# Designing a minibinder for a restriction endonuclease subunit

How can a small helical protein cover a greasy surface while also satisfying the charged groups scattered around it? That is the problem posed by this site on restriction endonuclease subunit S from Faecalibaculum rodentium. It is mostly helical, with aromatic and aliphatic side chains lying close to acids and lysines. Burying the former is generally favourable, but burying the latter without a partner is costly.

Target sequence: MEYPVRKLNELVTFRREVANCHKATIYDYISTENMLSDRGGVVEATNVPAKGKVKIFNKGDILISNIRPYFKKILKAKFDGYCSSDVLVLTPVSLSDEDYLYGVLSADTFFDYVTKTSKGTKMPRGDIDAIRNYSVPWPDHEMRTFIGEVYSTIDKKLDANKLINKNLAEFNFTGEKLREQ

Starting 73-residue minibinder: MSKEFSEKEIEIAKELLVDHMMSTLSRSPDGRRLEKKLRDYMEENGDKFSREILKEILEIIEEEVEEIERRRR

The predicted pose of the binder on its target:
């Protein structure tokens, strides 16, 4: 071992809280369908579930689609809301590490690991036990803060799906709505 | 005031930053250009990893974003 690591399960809580689906709206509901591939963020939902339960997430949670992990659908929530059961909701144990963890989990290295350990062939799903055991590089707190600041700056200023790859001005959204900024 | 990071910590930071940049910036010519500038900067200056280096990394990012926005007008 050349540097310290921690298992992902030590660094985040995998949230399981649910609410009645009637609490969700197209403005605060996230599913694998309205998450964009390649860390592209999320667009407004076209519908919400008519029956059953939805998962709860809060601002700062990391949301990862658990279907076809090679699509690399991940975001850090900018608002409180609800999501489908196919979305993993990871709450950082320490809020000071949320940018670091989002950046680490956004990397191709993580998604390659999830893909390689996934179950199924036509519609692979991430193996939750394997994801819990993912080894996260865990340098000193000051270094994690530094790296997280660089990650956050790259993501905020470039908005990888909006400045580099396409014009998405109509699809930006903030903590009040999935669309607004 | 200034805390010196160990050689191992600096090595980890470089690997993590490169991994992130390859993951997020490699999909377009503009992103690849920024990734190359940041990688070259870190190779030339990476035996010292300090808050000054952080500031310069952030400035490189800011300047390239402004250039990208200018070209999209």
């Amino acid at each position: 071992m050349e540097y310290p690591v921690r298992k992902l399960n030590e660094l985040v809580t995998f949230r399981r809280e649910v609410a009645n689906c009637h609490k969700a709206t197209i403005y605060d509901y996230i599913s694998t369908e309205n998450m964009l591939s390649d860390r592209g963020g999320v667009v407004e939902a076209t519908n919400v579930p008519a029956k059953g339960k939805v998962k709860i997430f809060n601002k700062g949670d990391i949301l990862i689609s658990n279907i076809r992990p090679y699509f690399k659908k991940i975001l850090k929530a900018k608002f409180d809301g609800y999501c489908s059961s196919d979305v993993l909701v990871l709450t950082p144990v320490s809020l000071s590490d949320e940018d670091y963890l989002y950046g680490v989990l956004s990397a191709d290295t993580f998604f390659d690991y999830v893909t390689k350990t996934s179950k199924g062939t036509k519609m692979p799903r991430g193996d939750i036990d394997a994801i819990r055991n993912y080894s996260v590089p865990w340098p000193d707190h000051e270094m994690r803060t530094f790296i997280g600041e660089v990650y956050s700056t790259i993501d905020k200023k470039l908005d990888a799906n909006k400045l580099i790859n396409k014009n998405l001005a109509e699809f930006n959204f903030t903590g009040e709505k999935l669309r607004e900024q | 005031m200034s805390k010196e990071f160990s050689e191992k910590e600096i090595e980890i930071a470089k690997e993590l930053l490169v991994d992130h940049m390859m993951s997020t910036l490699s999909r377009s010519p503009d992103g690849r250009r920024l990734e190359k500038k940041l990688r070259d900067y870190m190779e030339e200056n990476g035996d010292k990893f300090s808050r000054e280096i952080l500031k310069e990394i952030l400035e490189i990012i800011e300047e390239e974003v402004e250039e990208i926005e200018r070209r999209r007008r």

All structures and binding effects described here are computed, not measured. Each candidate changes the baseline, meaning the best design so far, and is compared with it. Changes always refer to the binder.

## Helices 1 and 3 against the target's helices

Does H20Y, in helix 1, clear the bar set by the baseline? Yes, it is predicted to surpass it. The histidine packs against the target's Y151 and hydrogen-bonds to D155. Tyrosine gives up that bond but keeps Y151 and also reaches the target's G103, S106 and I154. The larger ring probably fills this space well enough to outweigh the lost bond. H20Y joins the baseline.

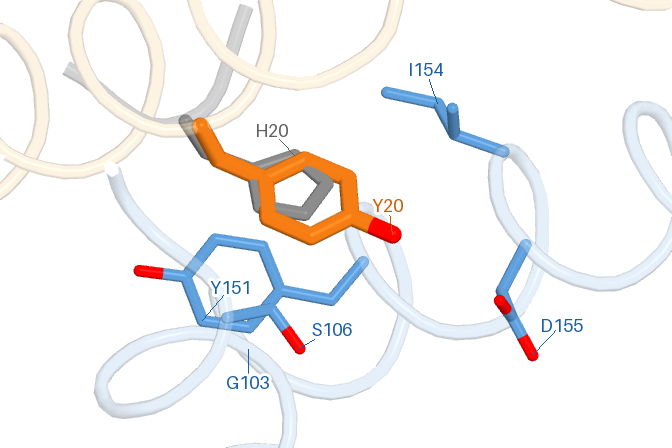
H20Y is shown with the old side chain in gray, the new one in orange and the target's G103, S106, Y151, I154 and D155 in blue. These views use one predicted model apiece and draw its polar contacts as dashes; the text follows the consensus of the predictions, so the two can differ.

Are I53L and L58K, both in helix 3, expected to enhance or reduce affinity? They are expected to enhance it. I53 has no stable contact, whereas leucine rests on the target's F146. Position 58 trades packing on the target's V150 for a salt bridge with E149, while staying against T153. The binder's M21, I61 and E69 also gain packing. Either the extra nonpolar cover or the charge pair could be responsible, and both changes are carried forward.

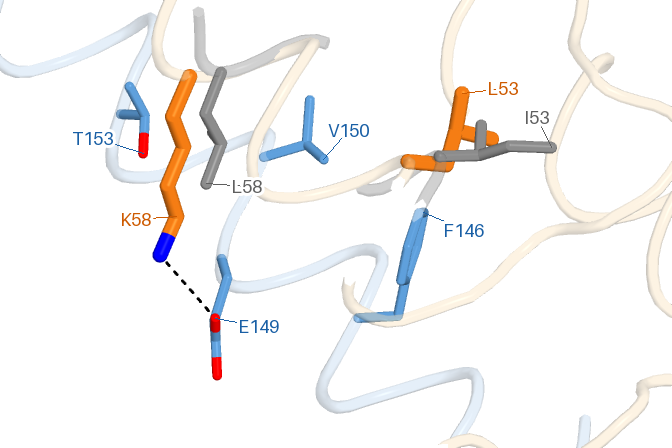
L58K and I53L are shown with the target's F146, E149, V150 and T153.

How does binding respond to A13Y in helix 1 together with S28L in a loop? It is predicted to be severely impaired. Y13 meets the same target residues as the alanine, M143 and I147, and L28 reaches L158 and N161 where serine has no steady partner. However, the binder's K3 and F5 lose their packing on the target's E142, and I57 leaves V150. A bulky ring at 13 may wedge the surfaces apart, though its effect cannot be separated from that of S28L. Neither is kept.

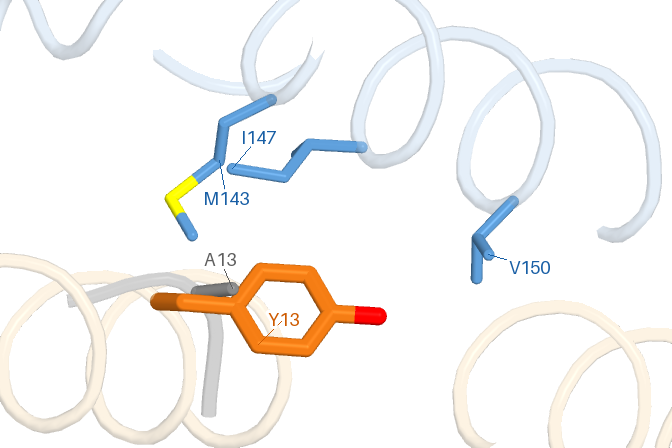
A13Y is shown with the target's M143, I147 and V150.

Can the loop change S50L be made without risking binding? No, predicted binding drops sharply. Serine only grazes the target's F146, while leucine packs on both M143 and F146. That looks like a gain, but the binder's neighbouring F49 loses its hold on F146. The leucine seems to crowd a better-placed aromatic ring, and S50 stays.

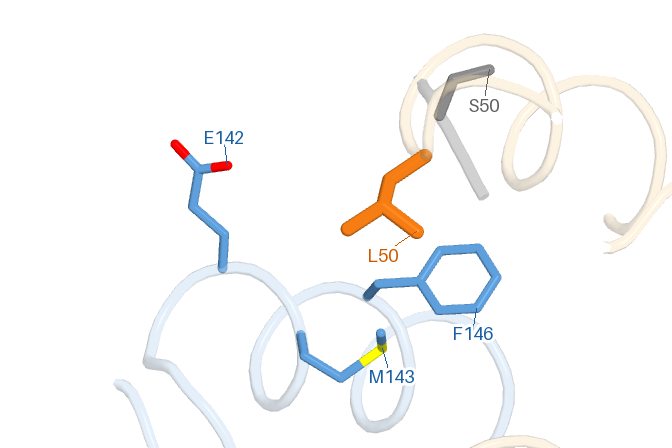
S50L is shown with the target's E142, M143 and F146.

Would a candidate with E9L and M21D, both in helix 1, bind less well than the baseline? Yes, far less well in the prediction. In the baseline, E9 sits near the like-charged D140 of the target, and M21 packs on I154. The candidate cannot be placed reliably, so its contacts are unknown. Putting a carboxylate against isoleucine is a plausible cost, but neither change is tested alone. Both are dropped.

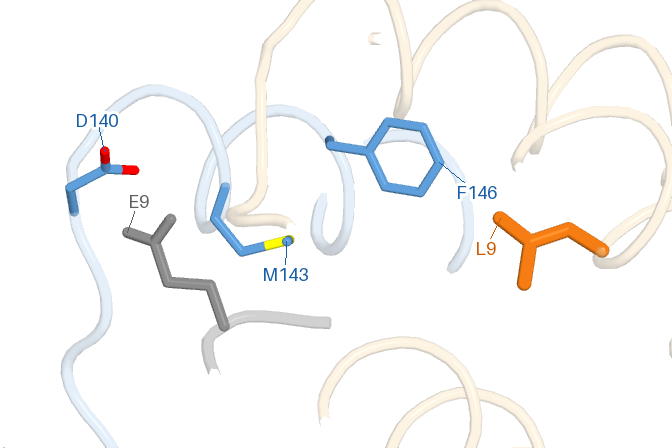
E9L is laid onto the earlier design's pose, with the target's D140, M143 and F146.

Does K8E, in helix 1, compromise binding? No, it is predicted to match the baseline. Lysine brushes the target's E2, and glutamate brushes M1 and E2, while the binder's K3 stops packing on E142. Contact this light, probably open to water, seems to make the charge unimportant. The baseline keeps K8.

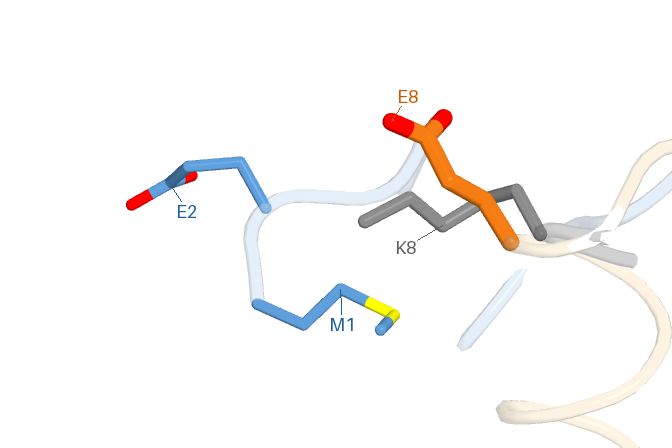
K8E is shown with the target's M1 and E2.

## Along helix 3 and back to helix 1

Is I61M, in helix 3, at least as good as the baseline? No, it is predicted to fall far short. Isoleucine packs on the target's T153, I154 and K157, and methionine loses T153. Both are hydrophobic, so shape is the likely issue: a compact, branched side chain may fit here in a way that a flexible, straight one cannot. I61 stays.

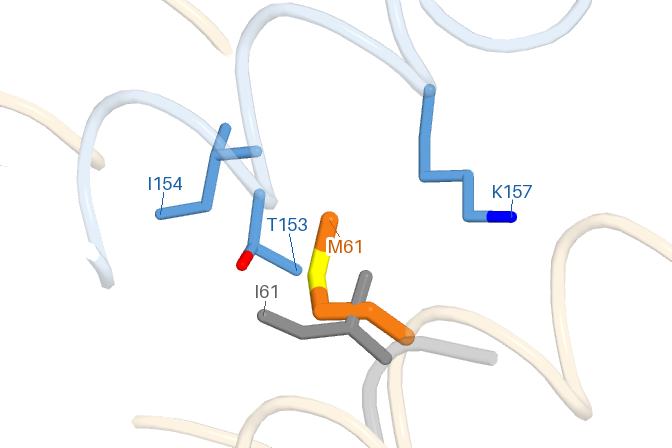
I61M is shown with the target's T153, I154 and K157.

Is I68M, further along helix 3, expected to raise or lower affinity? It is expected to do neither. Packing on the target's N161 fades to a light touch, the binder's M21 leaves I154, and its R27 comes near the target's like-charged K72. The swap that is so costly at 61 is tolerated here, perhaps because this position is more peripheral. It is not adopted.

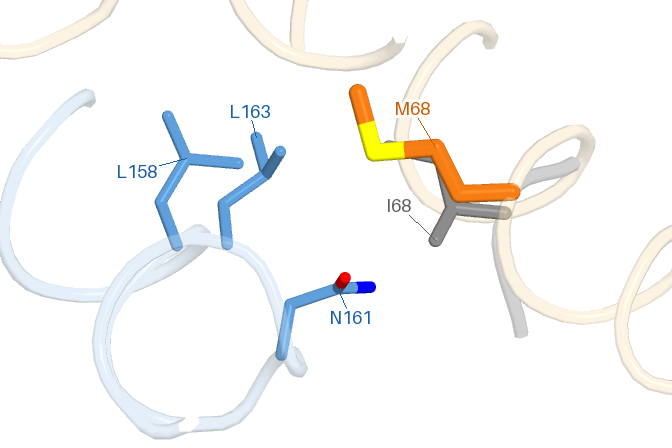
I68M is shown with the target's L158, N161 and L163.

What happens to binding with D19E in helix 1 and L54R in helix 3? The prediction is a heavy loss. D19 hydrogen-bonds to the target's T109, and L54 packs on F146 and E149. No dependable arrangement emerges for the candidate. A longer acid could overshoot the threonine, and arginine could bring charge onto the phenylalanine, but the blame cannot be divided. Both are discarded.

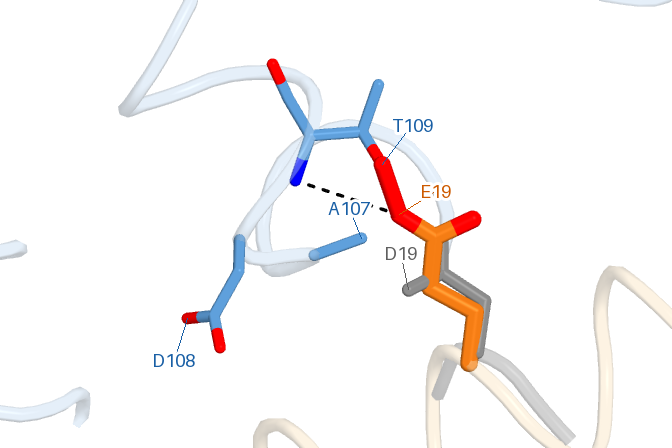
D19E is shown with the target's A107, D108 and T109.

Is I10K, in helix 1, a safe change to make? Yes, predicted binding holds steady. Isoleucine and lysine alike only skim the target's M143, so the new charge can probably stay in water. The binder's E69 loses its packing on I164 at no evident cost. The baseline is unchanged.

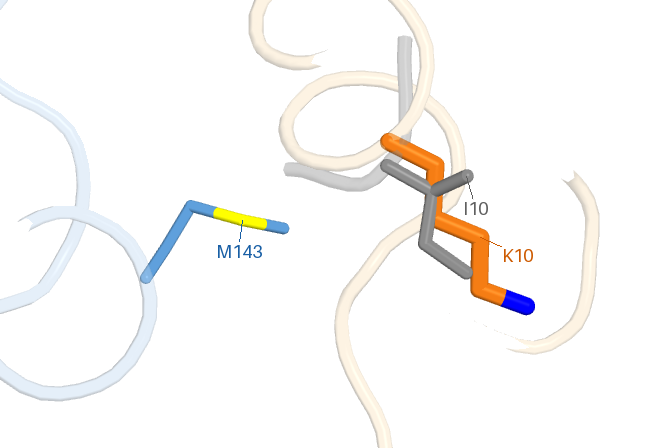
I10K is shown with the target's M143.

Would S2N in the N-terminal loop, with I57L in helix 3, weaken binding? No, this candidate is predicted to bind better. Position 2 has no lasting target contact as either residue. Position 57 moves from the target's V150 to F146, while the binder's E69 leaves I164. Leucine suits a helix and adds to the nonpolar cluster around F146, making it the likelier contributor, though the pair is not separated. Both changes enter the baseline.

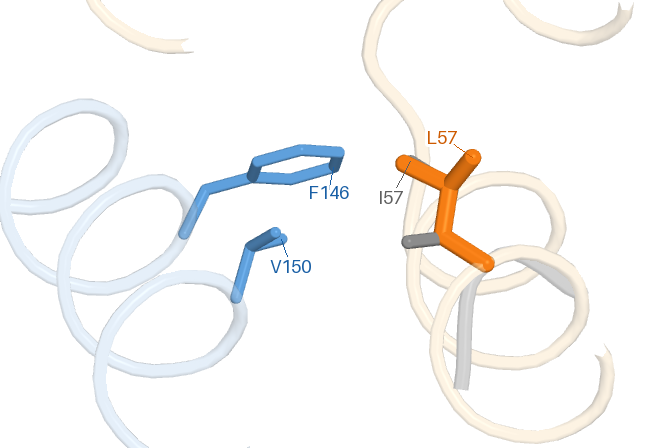
I57L is shown with the target's F146 and V150.

## Helix 1, the loops and the C-terminal end

Do D19N in helix 1 and S50L in the loop compromise binding? Yes, badly, according to the prediction. Asparagine loses the hydrogen bond to the target's T109 and only grazes it and A107. L50 again settles on the target's M143 and F146, while the binder's F49 loses both and L57 leaves F146. Since S50L is damaging alone, this says little about D19N. Neither is retained.

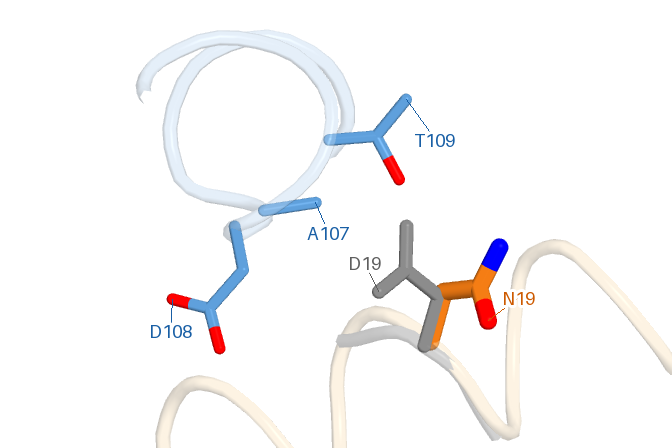
D19N is shown with the target's A107, D108 and T109.

Does R72H, at the end of helix 3, measure up to the baseline? Yes, the two are predicted to be about equal. Arginine packs on the target's K162, whereas histidine finds no steady partner. That contact apparently contributes little, and the baseline keeps R72.

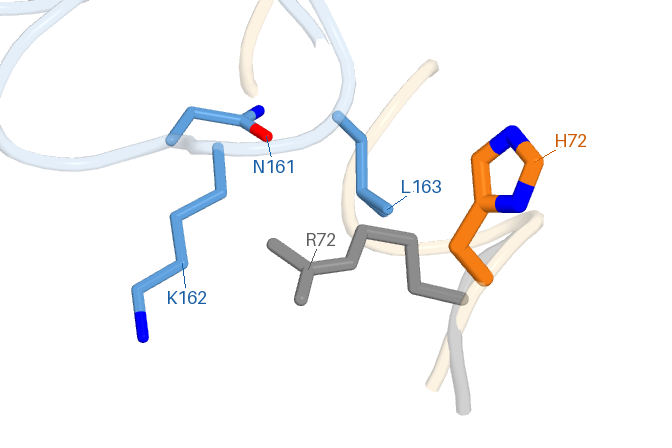
R72H is shown with the target's N161, K162 and L163.

Is D19Y, in helix 1, expected to strengthen or weaken affinity? It is expected to weaken it greatly. The aspartate that hydrogen-bonds to the target's T109 becomes a large neutral ring, and the complex can no longer be modelled with confidence. This change is made alone, so it shows that position 19 matters. A short carboxylate may be what fits against T109, and D19 stays.

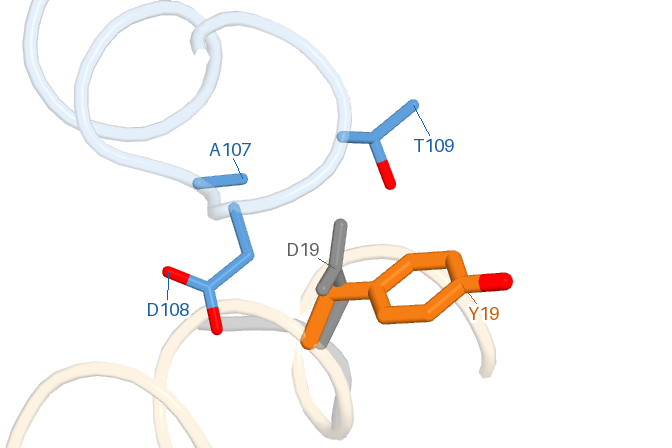
D19Y is shown with the target's A107, D108 and T109.

How does the loop change L25Y affect binding? Predicted binding is much poorer. Leucine packs on the target's I154 and L158, but tyrosine only brushes L158 and the whole binder shifts. Its L17 loses the target's I147 and Y151, and Y20 loses S106. A new salt bridge from the binder's R51 to E142 does not make up the difference. The ring is probably too large for the leucine's place, and it is rejected.

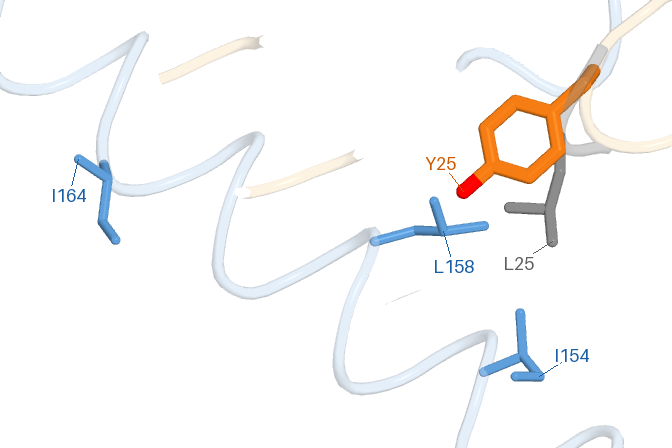
L25Y is shown with the target's I154, L158 and I164.

Can D19N in helix 1 and E35K in helix 2 be introduced without losing binding? No, a steep drop is predicted. N19 again only skims the target's A107 and T109, without the hydrogen bond. Position 35 makes no steady contact either way, but the binder's R27 loses its salt bridge with the target's D38, and L57 leaves F146. New contacts from L54, E69 and R72 do not compensate. The result fits a need for aspartate at 19, although the charge reversal at 35 could also contribute. Both are set aside.

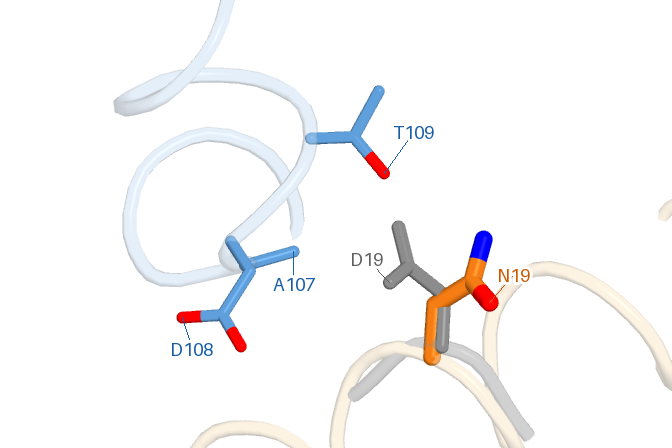
D19N is shown with the target's A107, D108 and T109.

Would I12A in helix 1, with S50L in the loop, bind less well than the baseline? Yes, much less well in the model. Alanine still touches the target's Y3, as isoleucine does. L50 once more occupies the target's M143 and F146, with the binder's F49 losing both and L57 losing F146. That recurring displacement could explain the result, leaving the effect of I12A unknown. Neither change is kept.

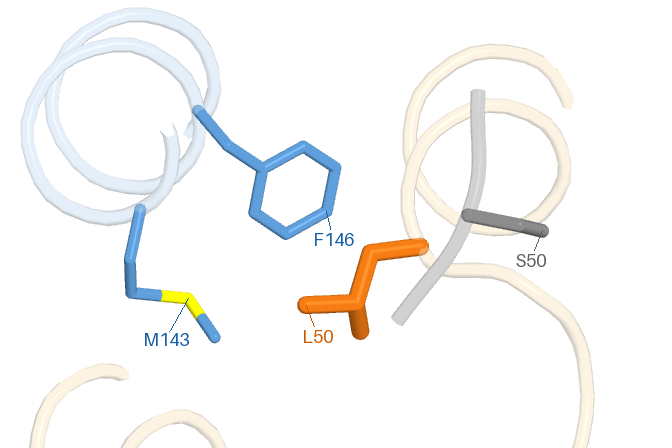
S50L is shown with the target's M143 and F146.

Does R72Y, at the end of helix 3, compromise binding? No, it is predicted to match the baseline. Packing moves from the target's K162 to L163, and the binder's R27 comes near the like-charged R39. With arginine, histidine and tyrosine all performing similarly, this position appears permissive. R72 remains.

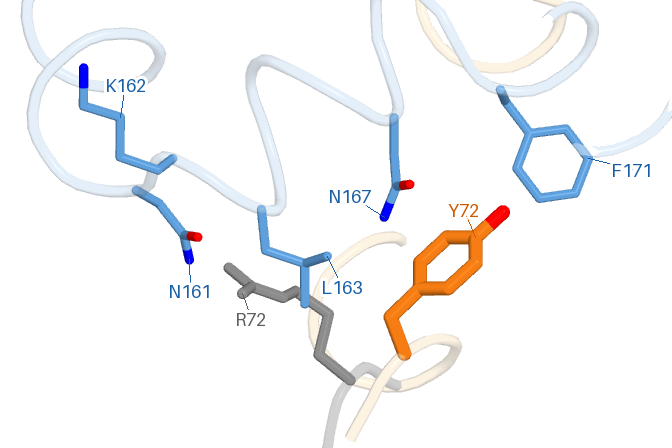
R72Y is shown with the target's N161, K162, L163, N167 and F171.

## What this target wants from a binder

The best design carries S2N, H20Y, I53L, I57L and L58K. It is predicted to bind far better than the starting design, and its interface is modelled with confidence.

Final sequence: MNKEFSEKEIEIAKELLVDYMMSTLSRSPDGRRLEKKLRDYMEENGDKFSRELLKELKEIIEEEVEEIERRRR

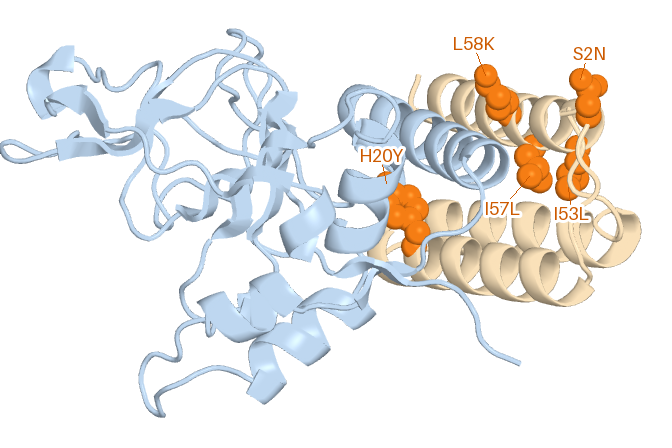
The final complex is shown with the target in pale blue, the binder in pale orange and side chains that differ from the start as orange spheres.

The predictions favor close-fitting nonpolar cover of the target's helices. In the binder, that means tyrosine at 20 against Y151 and I154, leucine at 25 against I154 and L158, and isoleucine at 61 against T153 and I154. The target's F146 is best served by the binder's F49 with leucines at 53, 54 and 57, and a small serine at 50 appears to leave them room. The binder's A13 and L17 complete the cover over M143, I147, V150 and Y151.

Among polar contacts, the predictions favor keeping the binder's D19 paired with T109. The best design also has salt bridges from its K3, R27, K58 and E62 to the target's D140, D38, E149 and K157 respectively, though none is tested alone. Binder positions 8, 10, 68 and 72 tolerate the changes tried.

The changes to avoid, on these predictions, are leucine at 50, tyrosine at 19 or 25, and methionine at 61. Other replacements for D19, bulk at 13 and charge at 21 or 54 are suspect, but appear only alongside other changes. Throughout, a new contact is worth little if making it displaces a side chain that already fits.